User: The target is a MarR family transcriptional regulator from Pseudomonadota, and the binder is a nanobody.
Target sequence: MRTPASPSQGSSPASAGAAPPGPRGCTNLQLRRLSRTVSRWYDDDVRSLGLKGSQYALLSHVVKLGPLQPGALARALGLDASTLTRNLRPLIAAGWLALNAGPDARSRLVVATPAGAALREQAQRRWRRSQERVNQALGPARVVALHALLDECAALLLAAETAADCELQATT
Starting binder: QVQLQESGGGLVQPGGSLRLSCAASGSISRAYAIGWYRQPPGKQREWVATIFDDGDIYYADSVKGRFAISRDNAKNTVYLQMNDLKPEDTAVYYCNARLGFGRSWGQGTQVTVSS

Here is the predicted structure of the unmutated complex.
């Protein structure tokens, strides 16, 4: 019974067979590179309408939620008042949004104009076509997996930031 | 409530200049913004430029660097200086006043850029 199976036998083979590769490279660089590559698949469609993605998001919120006061819109978007005002101005200037009189003489309502609603519909159709080209190039299964992973990473990083912010506020 | 009258249109050669005027009969201070639009032949009306009541100015990409909007409160007038005009700038140009209860439009002035 015994085996002079001594010290070197048990430790090396177990560690060599099981370990997945650790992280390599810079996550920020990889994300920026992919984002730039993916964005080229949408850029011509977006530029031809003259509407940036952040502007599309703001316009869509007003179409869906409006008419509403700027304060309510800022709260819905998680923006402060000065940021919302700056983001609204180009859309109002172009005539896609308007400021209407509110319930009292001093209040204003942000509303989408017919031109703004029509532009939002056009943007949706163009982005759907661009998304379909991306889906075909990557395959639908990869797109679903990619979106799920991105959502999970965003949630985890936001949670880590929130916990750090709470600790900071507690010490000051 | 605000009545608007455009003037200053005409025929011009490519590379030429024109200045359009939008004179208001009521105070333009009642509008939070004054805009210029144009309607090319056979096309829909399109936005050109806007000046807000606090002086902020915005332009459509197609006219940036060539057109300049300004206002003269003493004369109750908004201007559109158009430089380096191109055949594709040919259109009827309209100004509008943006009010809390709607918009007021002028009758339009024809600009023709002929080669």
Every structure and every binding effect discussed here is computed; nothing has been measured. First swap: would p.Gly100His tighten or loosen the grip on the target?

Model: Tighten it, according to the predictions, by a plain margin. Residue 100, counting straight along the chain, is in CDR3. Gly100 has no side chain and holds the target only through a backbone-to-backbone hydrogen bond with Ala101. His100 keeps that bond in the model. Its side chain adds hydrogen bonds to the backbone of the target's Leu99 and to Arg108, and it packs against Ala101 and Arg108. The likely reason is that a polar ring now fills space glycine left empty. His100 is carried forward, so this mutant becomes the reference.

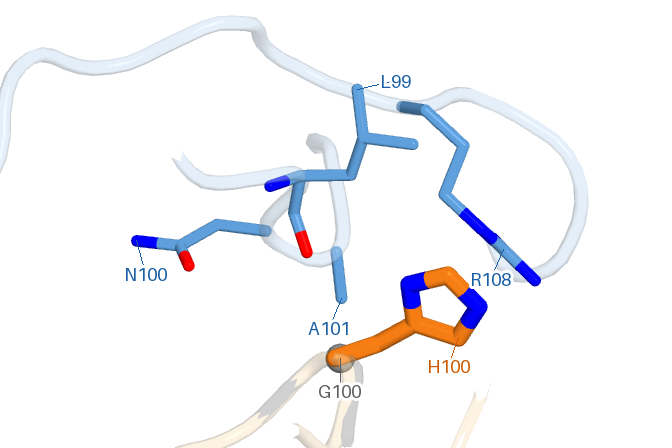
Close-up of p.Gly100His, with the old side chain gray, the new one orange, and the target's Leu99, Asn100, Ala101 and Arg108 blue. These views use one predicted model apiece and draw its polar contacts as dashes; the text counts only contacts that most of the models share.

User: Thinking about p.Tyr58Trp for the binder, in CDR2. Worth it?

Model: Probably not; binding is predicted to fall a long way. In the reference, Tyr58 lies against the target's Arg89, Pro90 and Ala93, a mostly helical patch. With Trp58 the model no longer settles on a placement for the binder, so there are no new contacts to compare. Tryptophan is also aromatic, but larger, and it may be too bulky for this spot. Tyr58 stays.

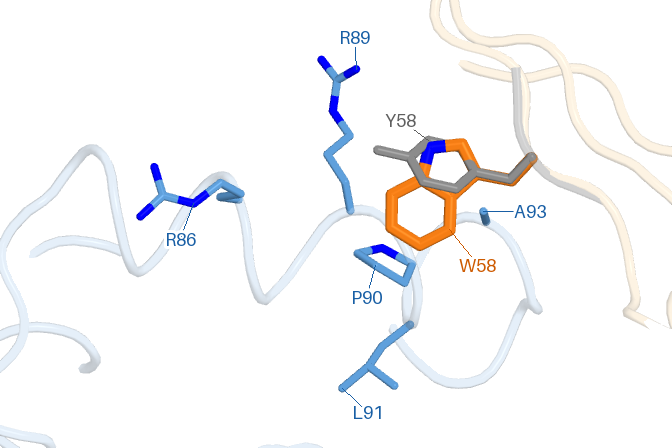
Close-up of p.Tyr58Trp, laid onto the earlier design's pose, near the target's Arg89, Pro90 and Ala93.

User: If you can, please tell me: with the p.Tyr32Leu/p.Arg103Leu variant, does the binder become less sticky toward the target?

Model: Yes, much less sticky, as modelled. Tyr32, in CDR1, packs on the target's Leu99 and its side chain hydrogen-bonds to that residue's backbone. Arg103, in CDR3, only grazes Gly95 and Thr113. The double mutant gives no dependable pose. Leucine is greasy enough to sit near Leu99 but cannot form a side-chain hydrogen bond, which may be the problem. With two swaps made together, though, the loss can't be assigned to either. The reference is unchanged.

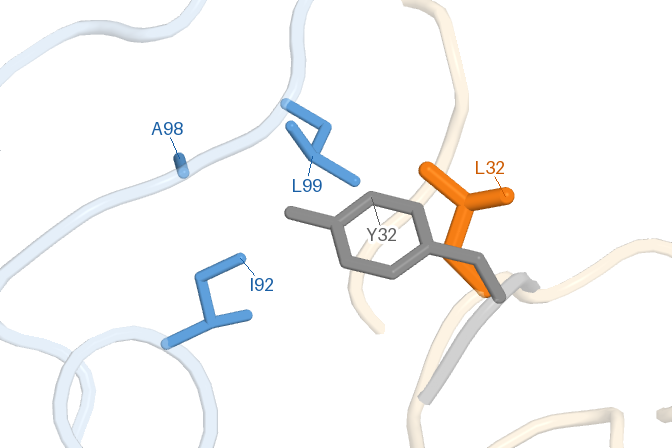
Close-up of p.Tyr32Leu from the double mutant, laid onto the earlier design's pose, near the target's Ile92, Ala98 and Leu99.

User: Would p.Thr50Val tighten or loosen the grip?

Model: Loosen it, and heavily, the predictions say. Thr50 is in CDR2, where its side chain hydrogen-bonds to the backbone of the target's Ala93 and also packs on that residue. Valine has nearly the same size and shape but no hydroxyl, and with it the predicted complex loses its definition. Since so little else differs, the missing hydrogen bond is the natural suspect. Thr50 stays.

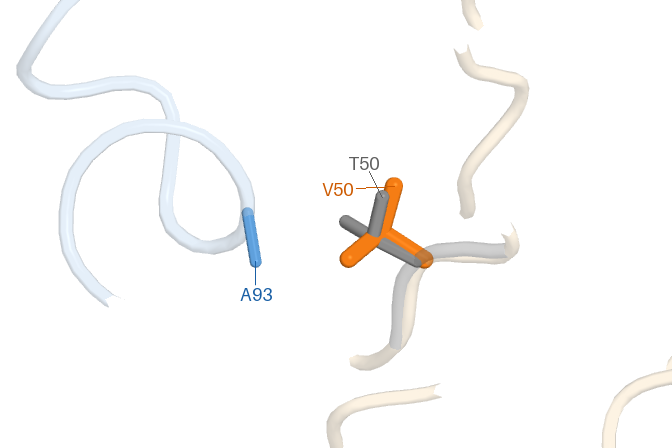
Close-up of p.Thr50Val, laid onto the earlier design's pose, beside the target's Ala93.

User: Back to position 58, thinking about p.Tyr58Ser. Worth it?

Model: Probably not; a large drop in binding is predicted. Tyr58 covers Arg89, Pro90 and Ala93 of the target with its ring. Serine is small and polar, with little surface to offer that patch, and the model finds no reliable arrangement for the mutant. Lost packing is a reasonable inference. The reference keeps Tyr58.

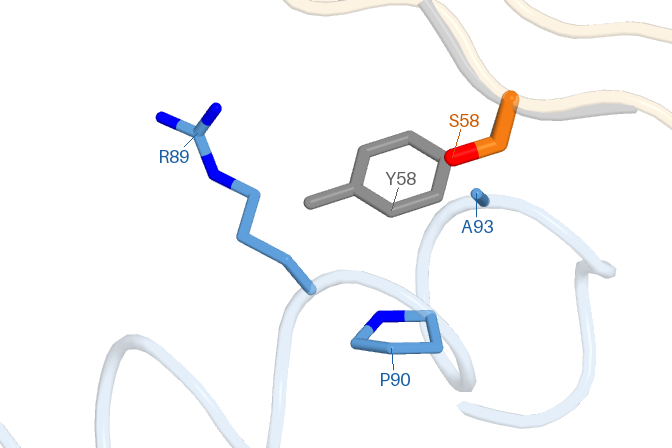
Close-up of p.Tyr58Ser, laid onto the earlier design's pose, near the target's Arg89, Pro90 and Ala93.

User: With the p.Tyr32Phe variant, does the binder become less sticky toward the target?

Model: Yes, far less sticky, by prediction. This swap removes only the hydroxyl of Tyr32 and leaves the ring. In the reference that side chain both packs on the target's Leu99 and hydrogen-bonds to its backbone. Phenylalanine could still pack but could not make the bond, and the mutant's pose can't be trusted. That suggests the hydroxyl matters here, not just the ring. Tyr32 stays.

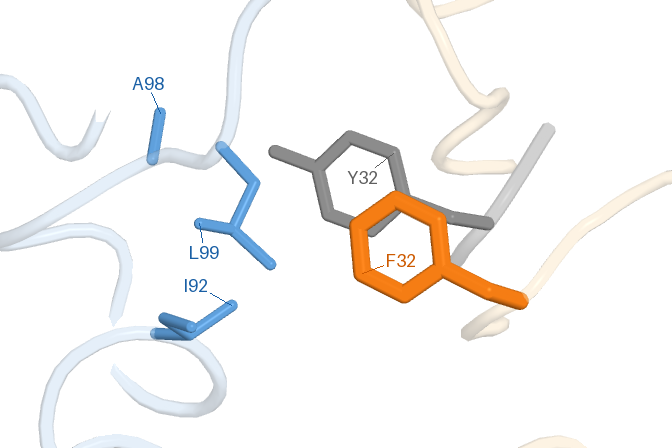
Close-up of p.Tyr32Phe beside the target's Ile92, Ala98 and Leu99.

User: Would p.Thr50Tyr tighten or loosen the grip? It keeps a hydroxyl at position 50.

Model: Loosen it, by a large predicted margin. Thr50 meets the target's Ala93 through a hydrogen bond to its backbone and close packing. Tyrosine does carry a hydroxyl, but on the end of a much larger side chain, and the model cannot place this mutant with any confidence. Size is the likely obstacle: having a polar group may not help if the side chain is too big for the space. The reference stands.

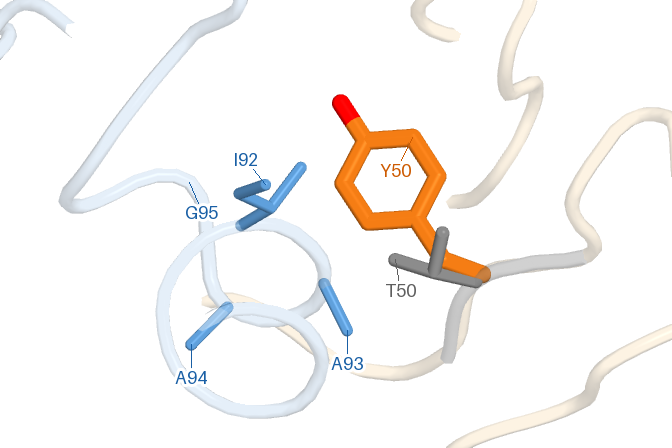
Close-up of p.Thr50Tyr, laid onto the earlier design's pose, near the target's Ile92, Ala93, Ala94 and Gly95.

User: Thinking about p.Phe52Leu/p.Asp54Tyr for the binder, both in CDR2. Worth it?

Model: Probably not; binding is expected to fall sharply. Phe52 packs on the target's Arg89, Ile92 and Ala93, while Asp54 forms a salt bridge with Arg89. The double mutant replaces an aromatic ring with a smaller greasy side chain and a negative charge with a neutral ring, and no convincing pose comes out. Losing the charge opposite Arg89 could well hurt, but this mutant can't separate that from the change at 52. Both original residues stay.

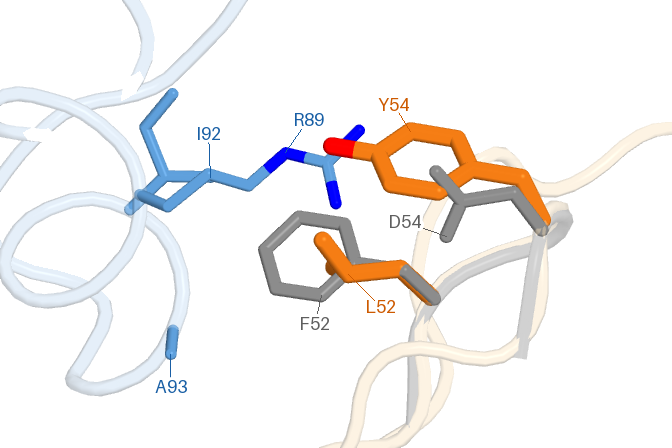
Close-up of p.Phe52Leu/p.Asp54Tyr, laid onto the earlier design's pose, near the target's Arg89, Ile92 and Ala93.

User: Now p.Tyr32Leu by itself, with Arg103 left alone. Does the binder become less sticky toward the target?

Model: Yes, much less sticky in the predictions. Without any change at 103, Leu32 is enough to leave the binder's placement unresolved. Tyr32's hydrogen bond to the backbone of the target's Leu99 is something leucine's side chain cannot replace, which fits what happens with phenylalanine. Whether p.Arg103Leu adds harm of its own remains unknown. The reference keeps Tyr32.

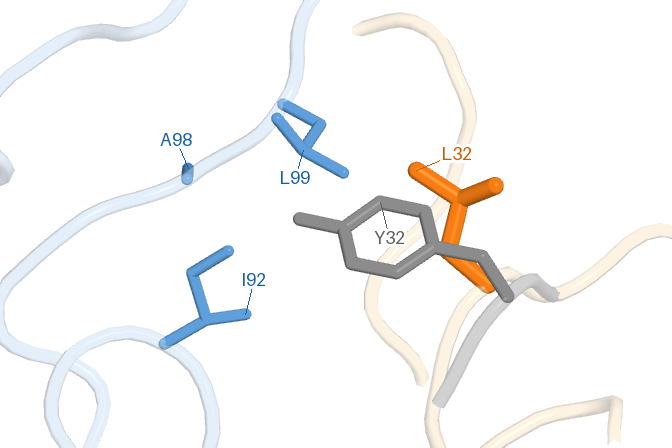
Close-up of p.Tyr32Leu alone, laid onto the earlier design's pose, near the target's Ile92, Ala98 and Leu99.

User: Would p.Tyr58Val tighten or loosen the grip?

Model: Loosen it, strongly, as computed. Valine is greasy, so it doesn't clash in character with the target's Pro90 and Ala93, but it is far smaller than the tyrosine ring that covers them and Arg89. The model again fails to commit to a binding pose. The inference is that being greasy isn't enough at 58; the side chain also needs reach. Tyr58 stays in the reference.

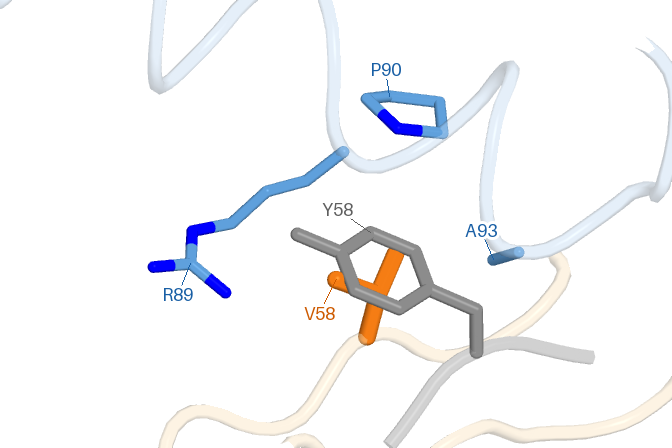
Close-up of p.Tyr58Val near the target's Arg89, Pro90 and Ala93.

User: Thinking about p.Thr50Arg/p.His100Tyr. Worth it?

Model: Probably not; the predicted loss is large. The swap at 50 puts a long, charged side chain where compact Thr50 bonds to and packs on the target's Ala93. The swap at 100 replaces the histidine that reaches Leu99, Ala101 and Arg108. No firm pose emerges. Arginine's bulk at 50 is a plausible cause, given that tyrosine fails there too, but the effect of Tyr100 is hidden by the pairing. Thr50 and His100 remain.

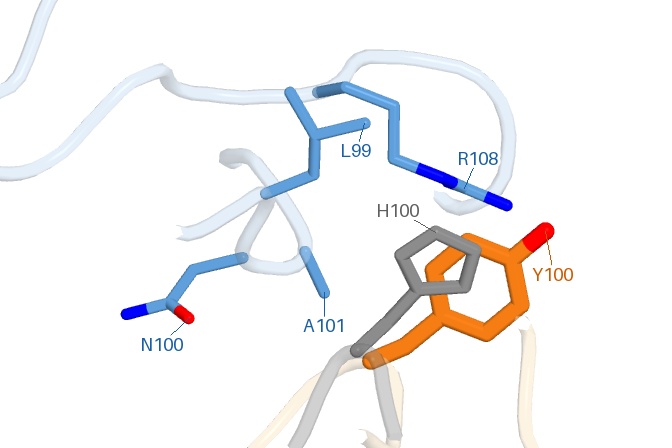
Close-up of p.His100Tyr from the double mutant, laid onto the earlier design's pose, near the target's Leu99, Asn100, Ala101 and Arg108.

User: With the p.Phe101Ser variant, next door in CDR3, does the binder become less sticky toward the target?

Model: No, stickier: a plain gain is predicted. The contacts don't explain it. Phe101 has no lasting contact with the target in the reference, and neither does Ser101 in the mutant. All that can be said is that the model does not need a large greasy side chain here. Ser101 is carried forward, and the reference now has both His100 and Ser101.

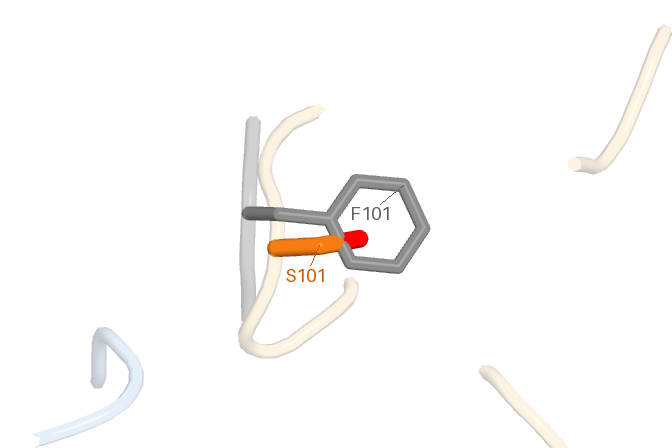
Close-up of p.Phe101Ser, where no target residue is close enough to be drawn.

User: Would p.Asp56Leu tighten or loosen the grip?

Model: Loosen it, by a wide predicted margin. Asp56, in CDR2, forms a salt bridge with the target's Arg89, as its neighbor Asp54 does. Leucine has no charge, so it cannot pair with the arginine, and the mutant's pose falls apart in the model. The probable reason is the lost charge, even with Asp54 still present. Asp56 stays.

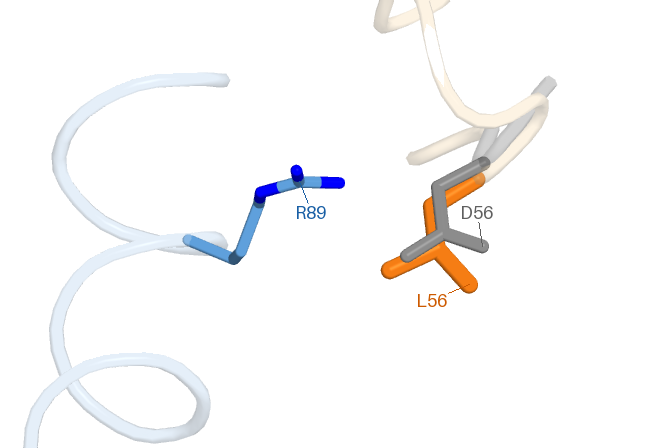
Close-up of p.Asp56Leu, laid onto the earlier design's pose, beside the target's Arg89.

User: Thinking about p.Thr50Tyr/p.Asp54Trp for the binder. Worth it?

Model: Probably not; binding is predicted to drop severely. Thr50's bond to the backbone of the target's Ala93 and Asp54's salt bridge with Arg89 are both put at risk, and the model returns no usable pose. Tyr50 alone already does this much damage, probably through its size, so the pair says little about Trp54, although tryptophan has no negative charge to offer Arg89. The reference is unchanged.

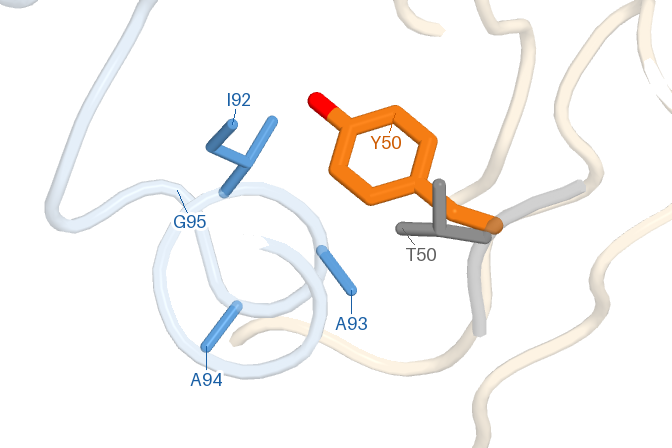
Close-up of p.Thr50Tyr from the double mutant, laid onto the earlier design's pose, near the target's Ile92, Ala93, Ala94 and Gly95.

User: With the p.Tyr58Phe/p.Arg98Asn variant, does the binder become less sticky toward the target?

Model: No, it becomes stickier, with a plain gain predicted. Phe58 packs on the same three target residues as Tyr58 did: Arg89, Pro90 and Ala93. That suggests the ring matters at 58 and the hydroxyl is dispensable. Arg98, in CDR3, had side-chain hydrogen bonds to the backbone of Ile92 and Ala93; Asn98 has no steady contact. So the listed contacts shrink while the prediction improves, and they don't show why or which swap is responsible. Both are carried forward, giving a reference with Phe58, Asn98, His100 and Ser101.

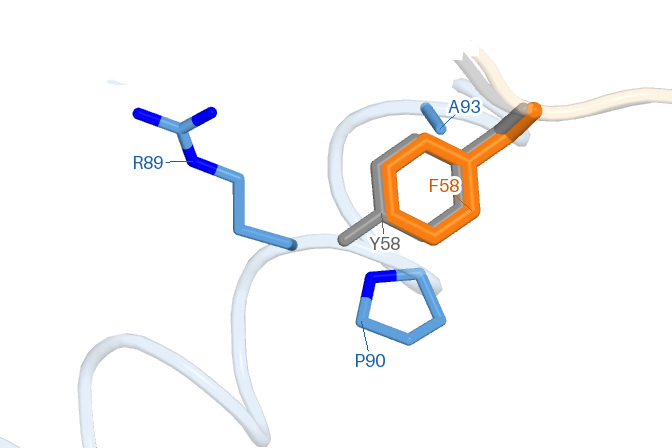
Close-up of p.Tyr58Phe from the double mutant, beside the target's Arg89, Pro90 and Ala93.

User: Would p.Tyr32Arg/p.His100Glu tighten or loosen the grip?

Model: Loosen it, heavily, on the computed evidence. Tyr32 packs on and bonds to the target's Leu99; His100 touches Leu99, Ala101 and Arg108. Glutamate's negative charge might seem to suit Arg108, yet the double mutant has no settled pose. A charged, non-aromatic arginine is probably a poor partner for greasy Leu99, but the two swaps can't be untangled. Tyr32 and His100 stay.

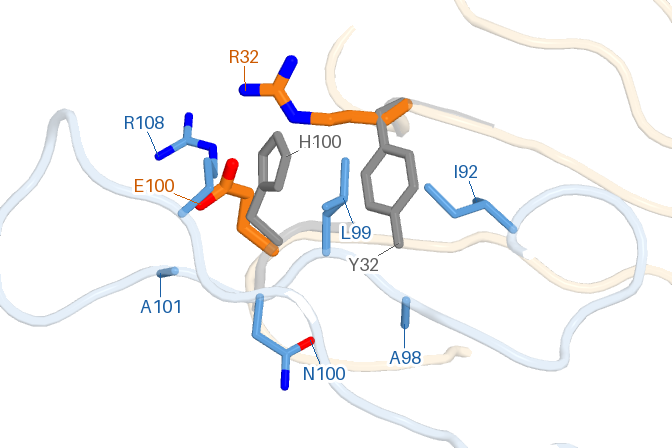
Close-up of p.Tyr32Arg/p.His100Glu, laid onto the earlier design's pose, near the target's Ile92, Leu99, Ala101 and Arg108.

User: Thinking about p.Asp54Ser alone. Worth it?

Model: Probably not; a large fall in binding is predicted. Serine is polar but uncharged, so the salt bridge between Asp54 and the target's Arg89 cannot form, and the model loses its hold on the pose. Here the swap stands alone, so the loss belongs to position 54, most likely to the missing charge. The reference keeps Asp54.

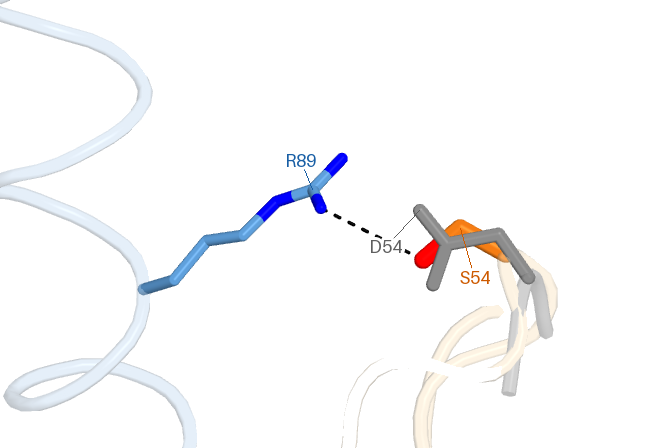
Close-up of p.Asp54Ser beside the target's Arg89.

User: With the p.Tyr32Val/p.Phe58Tyr variant, does the binder become less sticky toward the target?

Model: Yes, far less sticky, by prediction. This time there is a pose to read. Tyr58 packs on Arg89, Pro90 and Ala93 just as Phe58 does, but Val32 has no steady contact with the target. His100 also loses its hydrogen bond to the backbone of Leu99 and its packing on Ala101. The visible losses point toward position 32, where valine is small and can't hydrogen-bond through its side chain, though the pairing leaves some doubt. Neither swap is kept.

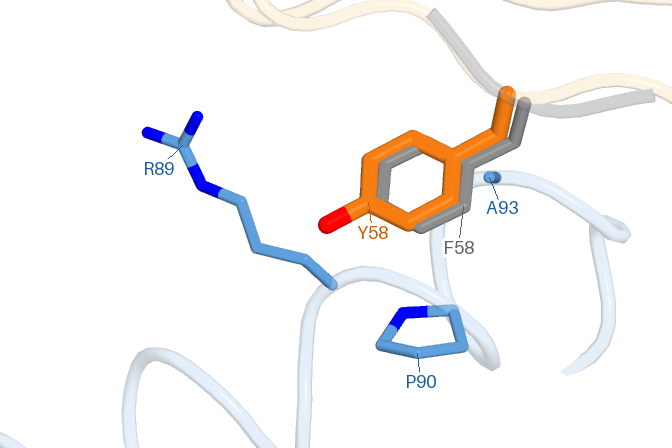
Close-up of p.Phe58Tyr from the double mutant, beside the target's Arg89, Pro90 and Ala93.

User: Which design comes out best overall?

Model: The reference with p.Tyr58Phe/p.Arg98Asn/p.Gly100His/p.Phe101Ser. It is predicted to bind far better than the starting design, with moderate confidence in the modelled interface. Whether it really binds is unknown.
Final binder: QVQLQESGGGLVQPGGSLRLSCAASGSISRAYAIGWYRQPPGKQREWVATIFDDGDIFYADSVKGRFAISRDNAKNTVYLQMNDLKPEDTAVYYCNANLHSGRSWGQGTQVTVSS

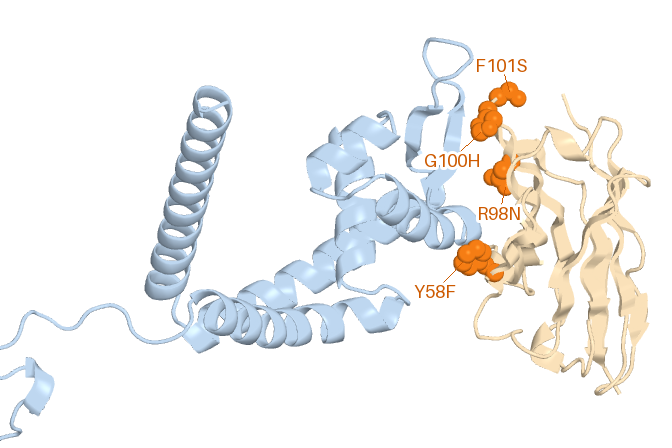
The whole final complex, with the target pale blue, the binder pale orange, and the side chains that differ from the start as orange spheres.

User: So what does this target want from a binder?

Model: The predictions favor four things. First, negative charge facing the target's Arg89: Asp54 and Asp56 both pair with it, and losing either one alone is costly in the model.

Second, a compact side chain at 50 that can hydrogen-bond to the backbone of Ala93. Threonine does this; valine lacks the bond, and tyrosine is probably too large. Trp47, in the framework, also bonds to that backbone and packs on Ala93 and Ala94, but it is never varied, so its importance is untested.

Third, the right ring in the right place. Position 32 favors tyrosine, which packs on Leu99 and bonds to its backbone; phenylalanine and leucine each fail alone. Position 58 favors a ring of tyrosine or phenylalanine size over Arg89, Pro90 and Ala93, while tryptophan, serine and valine all fare badly. Phe52 packs nearby, but its only swap comes paired with one at 54, so its own weight is unclear.

Fourth, histidine at 100, which reaches Leu99, Ala101 and Arg108 and improves on glycine. Tyrosine and glutamate there are seen only alongside risky partners, so neither is ruled out.

Elsewhere in CDR3, serine is favored over phenylalanine at 101 for reasons the contacts don't show, and asparagine is tolerated at 98 at least alongside Phe58. What to avoid, on these predictions, is removing the charge opposite Arg89, putting bulk at 50, or giving up the hydroxyl at 32.